Client: This site on a UAS domain-containing protein from flowering plants mixes exposed hydrophobic side chains with acidic ones. How can a binder cover the former while satisfying the latter?

The target is MGHLTRAKLEASSLDKWLLINLQSTEEFSSHMLNRDTWANEAVAQTIRSNFIFWQVYQDTGEGRKVCTYYHLVSVPAILLIDPITGQKMRGWSGMVYPDSLLEDLMPYLEKGPKEHHAAQPQKRPRKVDQETSMVRQ

The starting binder is QVIKLLRRFRRRFLKIAKENGLGDSDKEDVNLLIAQALQAYKKYKNTDNEEEFIRKLKKKFERELRRLRQ

Predicted complex (target, then binder):
């Protein structure tokens, strides 16, 4: 199963953010990303060490699912996904150069998804007894 | 805390490189130094040695900045 679900499960089990490279063989920017950004040594090392990287083409079933789910309007697209919730944390469209991508990824390199979620207090009110006005927040 | 150090180092490195007329190879160099530092940091994150690692990393970065000014 080479689906988005498998990629999320792998990322979640390894406590790594999911980075999706949505490509088209017909877009020059996809070729530029492959040549200049994904092949860059610092980018490759950073991604290999800190993320689950999943490449998918827009003209496949899985590629179309990604485009529909995240409401993507153009390709190539790079998506940073919380593997636990499926939420898009960040997106890029078109060509993104190595130095820009690395700078944009930095906030996500210190904490993985589990640590990110552990820092978020549970906001749902409890039904057991006195629920406070905190529900409105 | 380590991310702030990495961002500051990258900014300072590229500022000095730009003043010296250096180009795309300097961007590649600093990005690789940062990637290597992050990989090493994972061993020390959330350990008793984390603060010592960060102090040593700061010293290493200051040496790199001095080397770049030469």

Consultant: Initially, the binder's first helix lies against target Met106 and the acids Asp99, Glu103 and Glu110. Its second reaches target Leu102, Leu109 and the stretch from Asn40 to Asn50. All structures and outcomes here come from computation, not measurement.

Client: Suppose the binder carries Q1F/I3V/E28R. Is it predicted to bind more poorly?

Consultant: Yes, more poorly, with no reliable pose. Originally, binder Gln1 hydrogen-bonds through backbone to target Glu110, Ile3 rests on target Met106, Leu109 and Glu110, and Glu28 grazes target Asn40. No single change can be blamed, and the starting design remains the baseline.

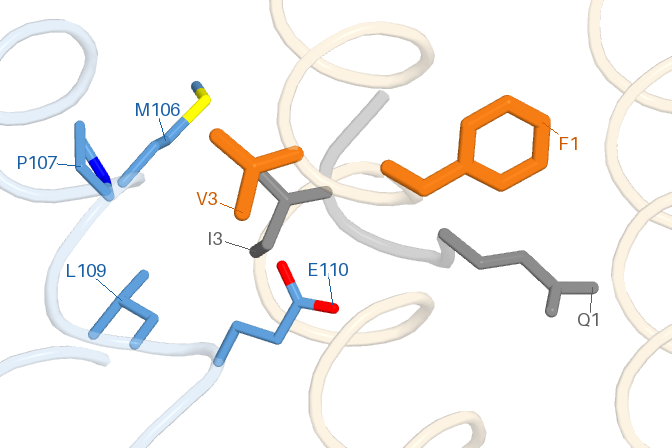
I3V and Q1F near target Met106, Leu109 and Glu110, with old side chains gray, new ones orange and target residues blue. These views use one predicted model apiece and draw its polar contacts as dashes; a bond that most other predictions lack is treated as absent in the text.

Client: Does I3V/K27R/E28L/Y41W reduce predicted affinity?

Consultant: No, it raises it greatly. Binder Val3 keeps target Met106 and Glu110, Arg27 adds packing to the salt bridge with target Asp99, and Trp41 settles against target Glu110. Leu28 only brushes the target, but removing an acid near target Glu41 may help. Binder Arg7 also gains a salt bridge to target Glu103. All four changes enter the baseline.

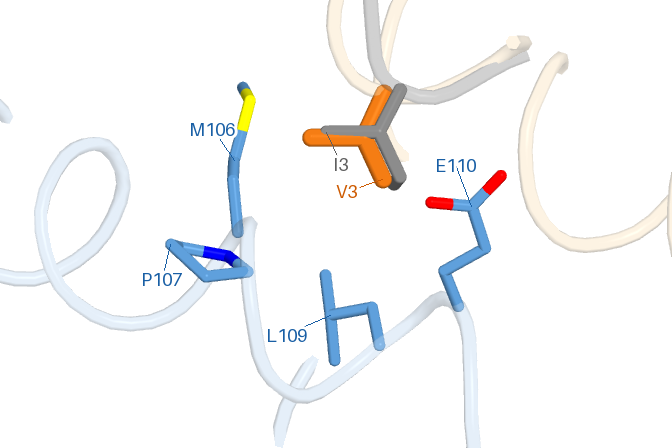
I3V beside target Met106, Leu109 and Glu110.

Client: Is N31Q/A35V/L38F modelled as stronger or weaker than the baseline?

Consultant: Much weaker, without a convincing pose. In the baseline, binder Asn31 hydrogen-bonds to target Asp99, Ala35 sits against target Gln45, and Leu38 meets target Leu109. Each replacement is bigger, so crowding is possible.

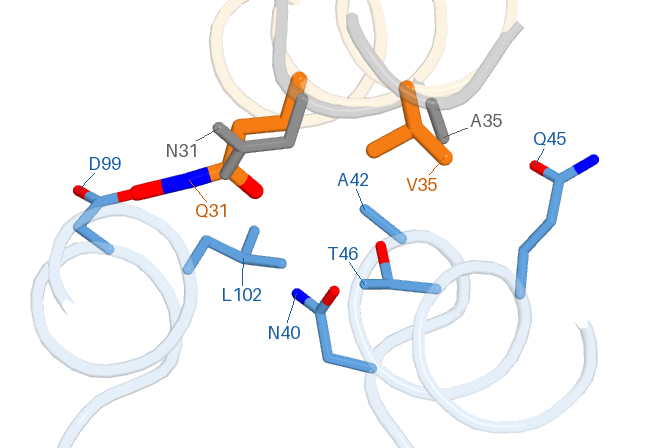
N31Q and A35V near target Gln45, Asp99 and Leu102.

Client: Characterise the predicted outcome of V3I/N31Q/L38F.

Consultant: Improved binding, and a new baseline. Binder Gln31, longer than asparagine, hydrogen-bonds to both Asn40 and Asp99 of the target. Ile3 and Phe38 keep their predecessors' partners. Since N31Q and L38F are tolerated here, A35V becomes the main suspect in the previous mutant.

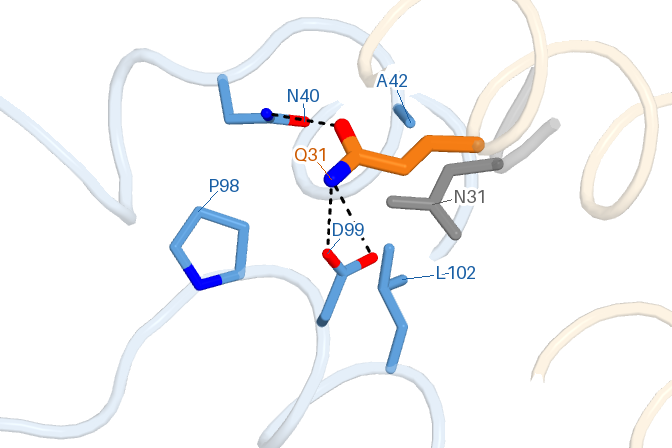
N31Q with target Asn40, Asp99 and Leu102.

Client: If we swap in L28Q/I34M/Q36E, does the modelled hold change?

Consultant: Yes, it loosens badly, leaving no dependable pose. Binder Leu28 and Ile34 make only glancing contacts in the baseline, while Gln36 hydrogen-bonds to target Gln45. Another acid facing this acidic target may contribute.

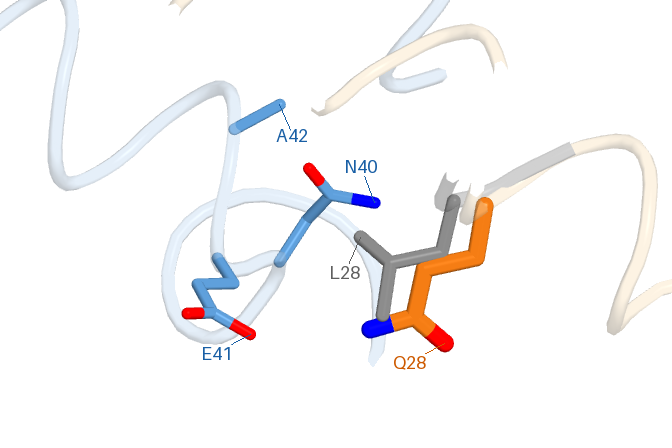
L28Q near target Asn40, Glu41 and Ala42.

Client: Suppose I3N/L6I is present. Do you expect a poorer binder?

Consultant: Yes, far poorer, and its placement is uncertain. Binder Ile3 and Leu6 both cover target Met106 in the baseline. Asparagine's polar amide may suit that surface badly, or isoleucine's branching may disturb the fit.

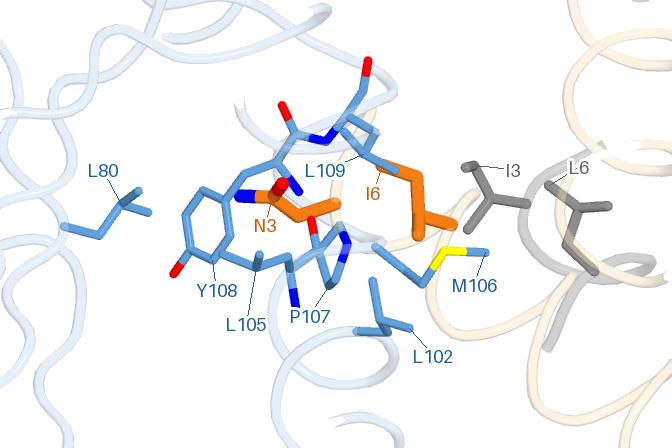
I3N and L6I overlaid on the earlier pose, near target Met106 and Leu109.

Client: Does I3V/L6V/R10F lower computed affinity?

Consultant: No, it raises it. Binder Arg10 gives up its salt bridge to target Glu103, while Phe10 lies across target Asp99, Glu103 and Met106. Both valines keep Met106, and binder Ile34 and Phe38 now pack there too. Better burial of that methionine plausibly outweighs the lost charge pair. This becomes the baseline.

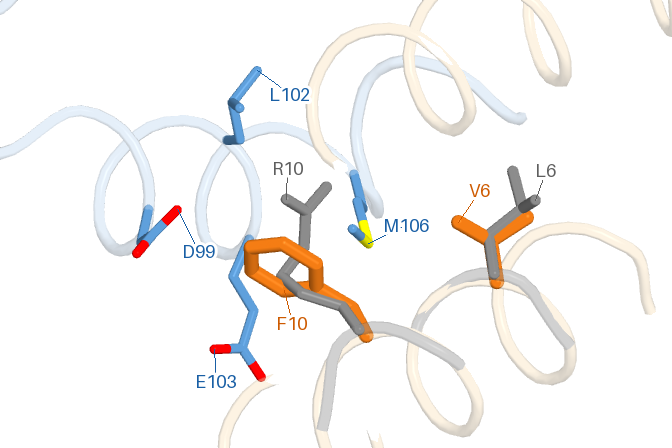
R10F and L6V with target Asp99, Glu103 and Met106.

Client: Which describes the prediction for K4S/A35I/F38L/K42I, stronger or weaker?

Consultant: Much weaker, with no settled pose. Binder Lys4 has no steady partner, but the other changes enlarge Ala35, remove Phe38's ring from target Met106 and Leu109, and forfeit Lys42's hydrogen bonds to target Asn50 and the Ser49 backbone. Any could matter.

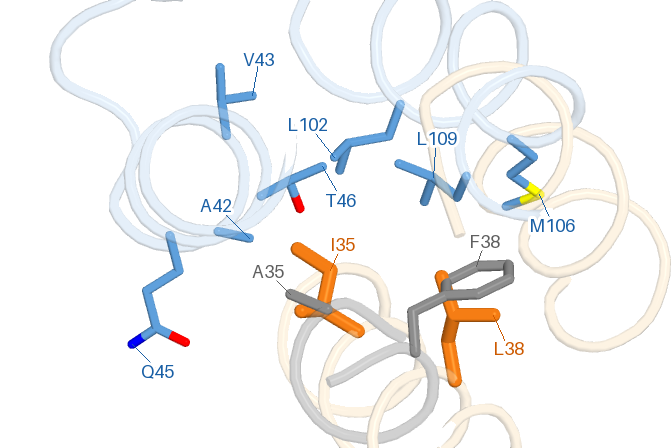
A35I and F38L overlaid on the earlier pose, near target Gln45, Met106 and Leu109.

Client: Characterise the computed effect of Q36A/K42M.

Consultant: Severely impaired binding, with no credible pose. Binder Gln36 now only skims target Gln45, so suspicion falls on Lys42. Methionine has similar length but lacks the amino group that bonds to target Ser49 and Asn50.

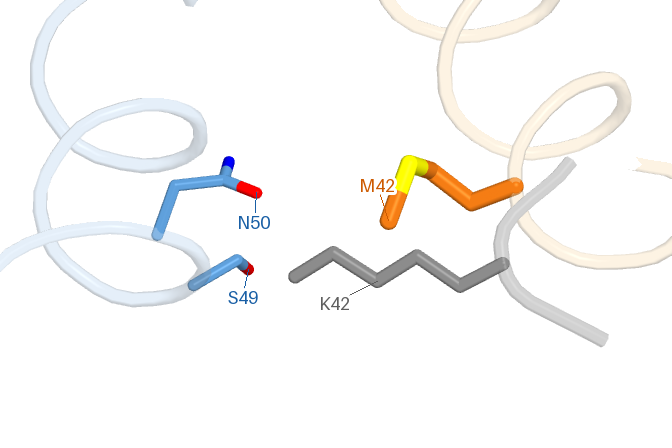
K42M overlaid on the earlier pose, beside target Ser49 and Asn50.

Client: With Q1L/L14D/L28F, is the predicted grip any different?

Consultant: Yes, it is far looser. Binder Leu14 rests against target Asp99, whereas Asp14 puts negative charge beside it, making repulsion the likely cause. Binder positions 1 and 28 stay marginal, and Ile34 loses its packing on target Met106.

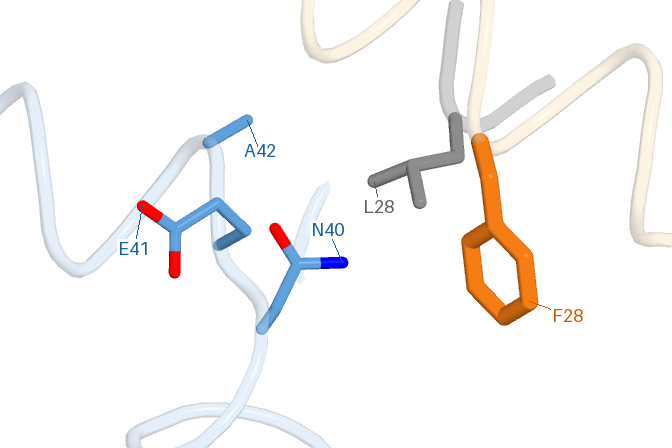
L28F near target Asn40, Glu41 and Ala42.

Client: Suppose we take L32H/Q36S/Q39S. Is the prediction poorer?

Consultant: Yes, much poorer, with no trustworthy pose. In the baseline, binder Leu32 covers target Glu41 and Ala42, and Gln39 hydrogen-bonds to target Ser49. Histidine may pack less well, and the short serines may not reach across.

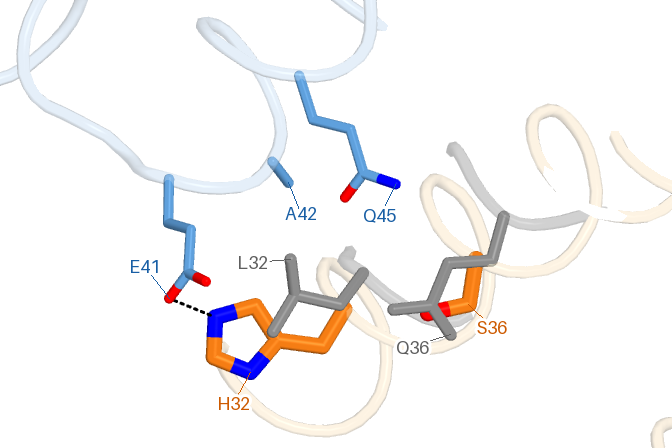
L32H and Q36S near target Glu41, Ala42 and Gln45.

Client: Does L14G/R27K reduce expected affinity?

Consultant: Yes, it reduces it. Binder Leu14's packing and Arg27's salt bridge both involve target Asp99, and neither replacement keeps a steady contact. Glycine may also destabilise the helix. Lys27 does form that bridge in the starting design, so its reach alone is no explanation.

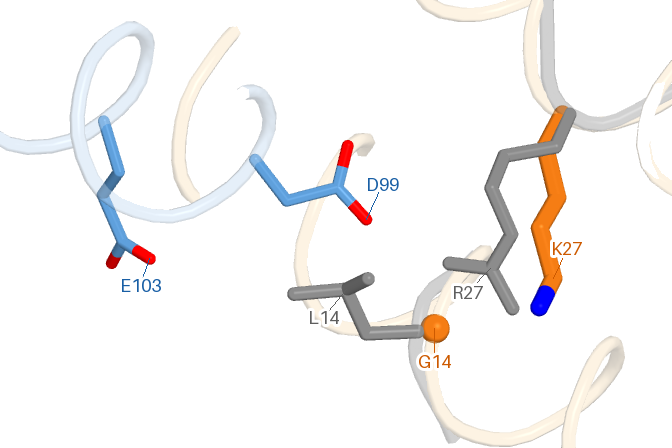
L14G and R27K near target Asp99 and Glu103.

Client: Is V2F/F13M predicted to be stronger or weaker?

Consultant: Stronger, so both changes join the baseline. Neither binder position touches the target steadily, before or after. Binder Phe10 gains target Leu102 and Arg7 packs against target Glu103, while Ile34 slips off target Met106. The effect may be indirect; the contacts don't settle it.

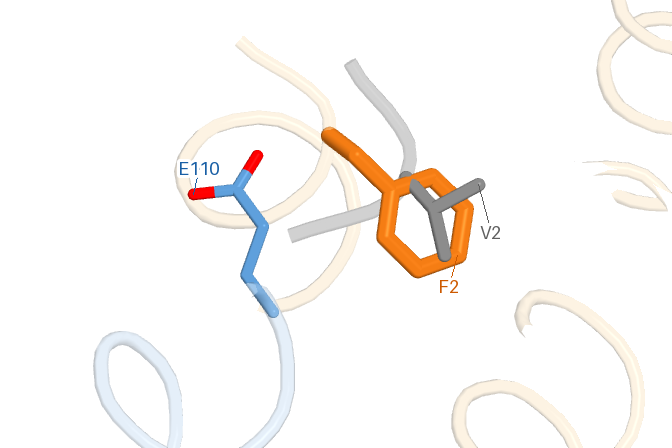
V2F with target Glu110.

Client: Characterise the modelled outcome of R7F/F10L/Q39E/K45E.

Consultant: Heavily impaired binding, without a reliable pose. The binder gives up Phe10's ring and two salt bridges, Arg7 to target Glu103 and Lys45 to target Glu115. Two added glutamates may also repel the acidic surface.

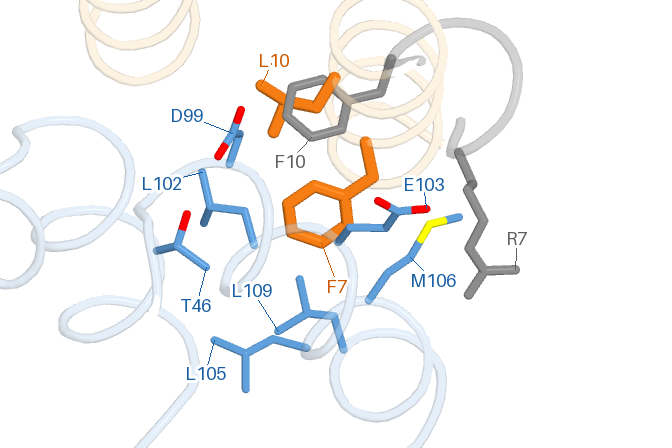
F10L and R7F near target Leu102, Glu103 and Met106.

Client: If we swap in F10Y/R27D/L28K/F38H, does the computed hold differ?

Consultant: Yes, it weakens sharply, and no clear pose emerges. Both binder phenylalanines covering target Met106 become more polar, and an acid replaces binder Arg27 near target Asp99. Their separate costs are unknown.

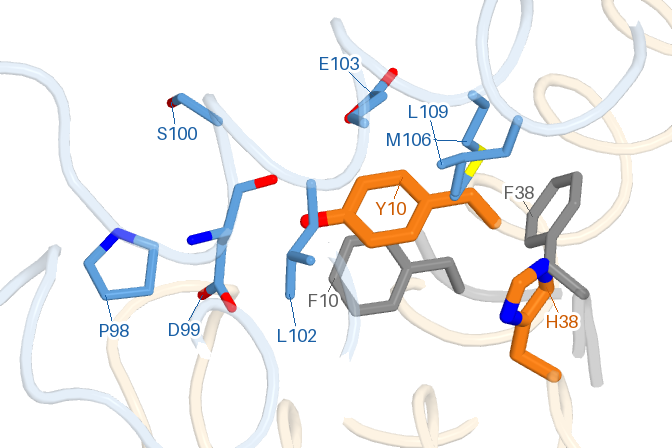
F10Y and F38H overlaid on the earlier pose, near target Leu102, Met106 and Leu109.

Client: Suppose F2L/F10S/F38V is present. Is modelled binding poorer?

Consultant: Yes, far poorer. Binder Ser10 keeps none of Phe10's contacts, and Val38 retains target Leu109 but loses Met106. Binder position 2 still has no steady partner, so uncovering the hydrophobic patch is the likeliest explanation.

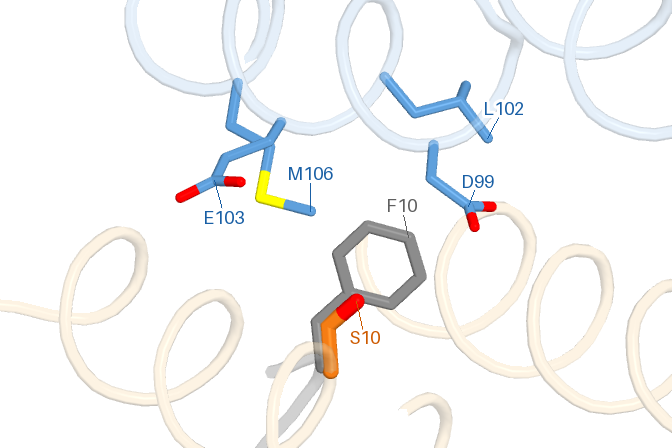
F10S with target Asp99, Leu102, Glu103 and Met106.

Client: Does V3T/K4R reduce predicted affinity?

Consultant: No, it stays about the same, and the baseline stands. Binder Thr3, shaped like valine, still packs against target Met106 and adds hydrogen bonds to its backbone and to target Glu110. These may just repay the cost of taking a hydroxyl out of water. Binder Arg4, like Lys4, finds no steady partner.

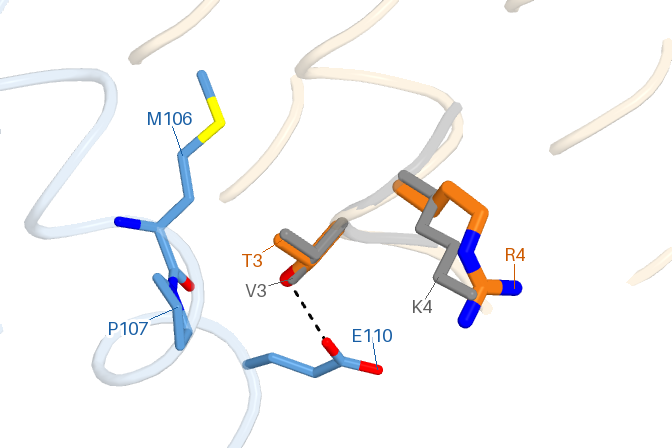
V3T and K4R near target Met106, Pro107 and Glu110.

Client: Is R11E/K42I computed to be stronger or weaker?

Consultant: Much weaker, with no dependable pose. Binder Arg11 forms a salt bridge with target Glu103, which glutamate would likely repel. Isoleucine also cannot make binder Lys42's hydrogen bonds to target Ser49 and Asn50.

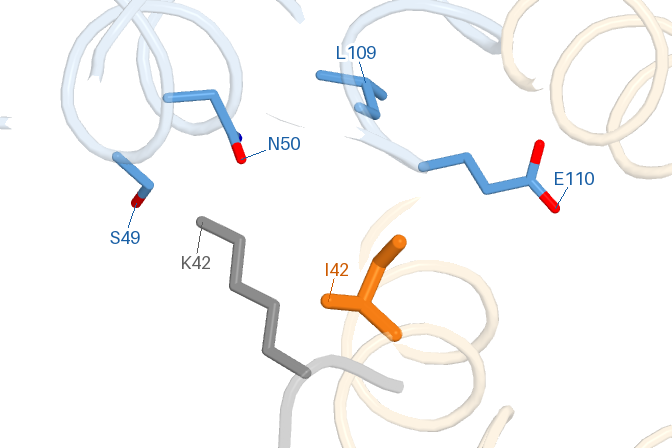
K42I overlaid on the earlier pose, beside target Ser49 and Asn50.

Client: Which design comes out best overall?

Consultant: The baseline reached with V2F/F13M, predicted to bind far better than the start, with a confidently modelled interface.

Its sequence is QFVKLVRRFFRRMLKIAKENGLGDSDRLDVQLLIAQAFQAWKKYKNTDNEEEFIRKLKKKFERELRRLRQ

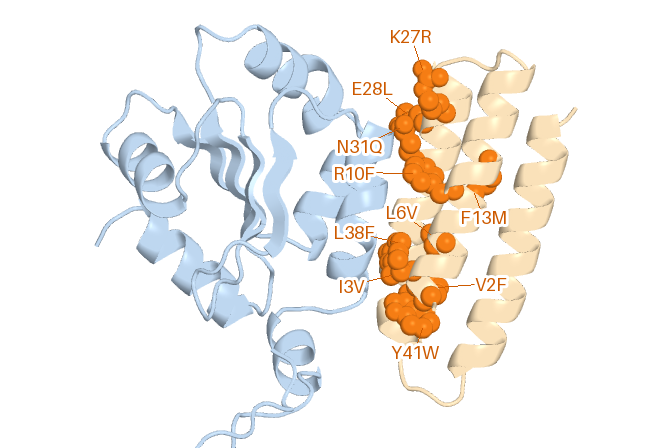
The final complex, target pale blue and binder pale orange, with side chains differing from the start as orange spheres.

Client: What does this target want from a binder?

Consultant: The predictions favor a hydrophobic centre, with binder Phe10 and Phe38 covering target Leu102, Met106 and Leu109, helped by Val6 and a branched residue at 3, where threonine also serves. Binder Leu14 packs against target Asp99, and Leu32 against target Glu41 and Ala42.

Around that centre, they favor positive charges and hydrogen-bond donors: binder Arg7 and Arg11 for target Glu103, Lys45 for target Glu115, Gln31 for target Asn40 and Asp99, and Lys42 for target Ser49 and Asn50.

Because the changes come in groups, the cautions are inferences. Avoid acids facing the target's acids, smaller or more polar replacements for binder Phe10 and Phe38, branched bulk in place of Ala35, and hydrophobic substitutes for Lys42.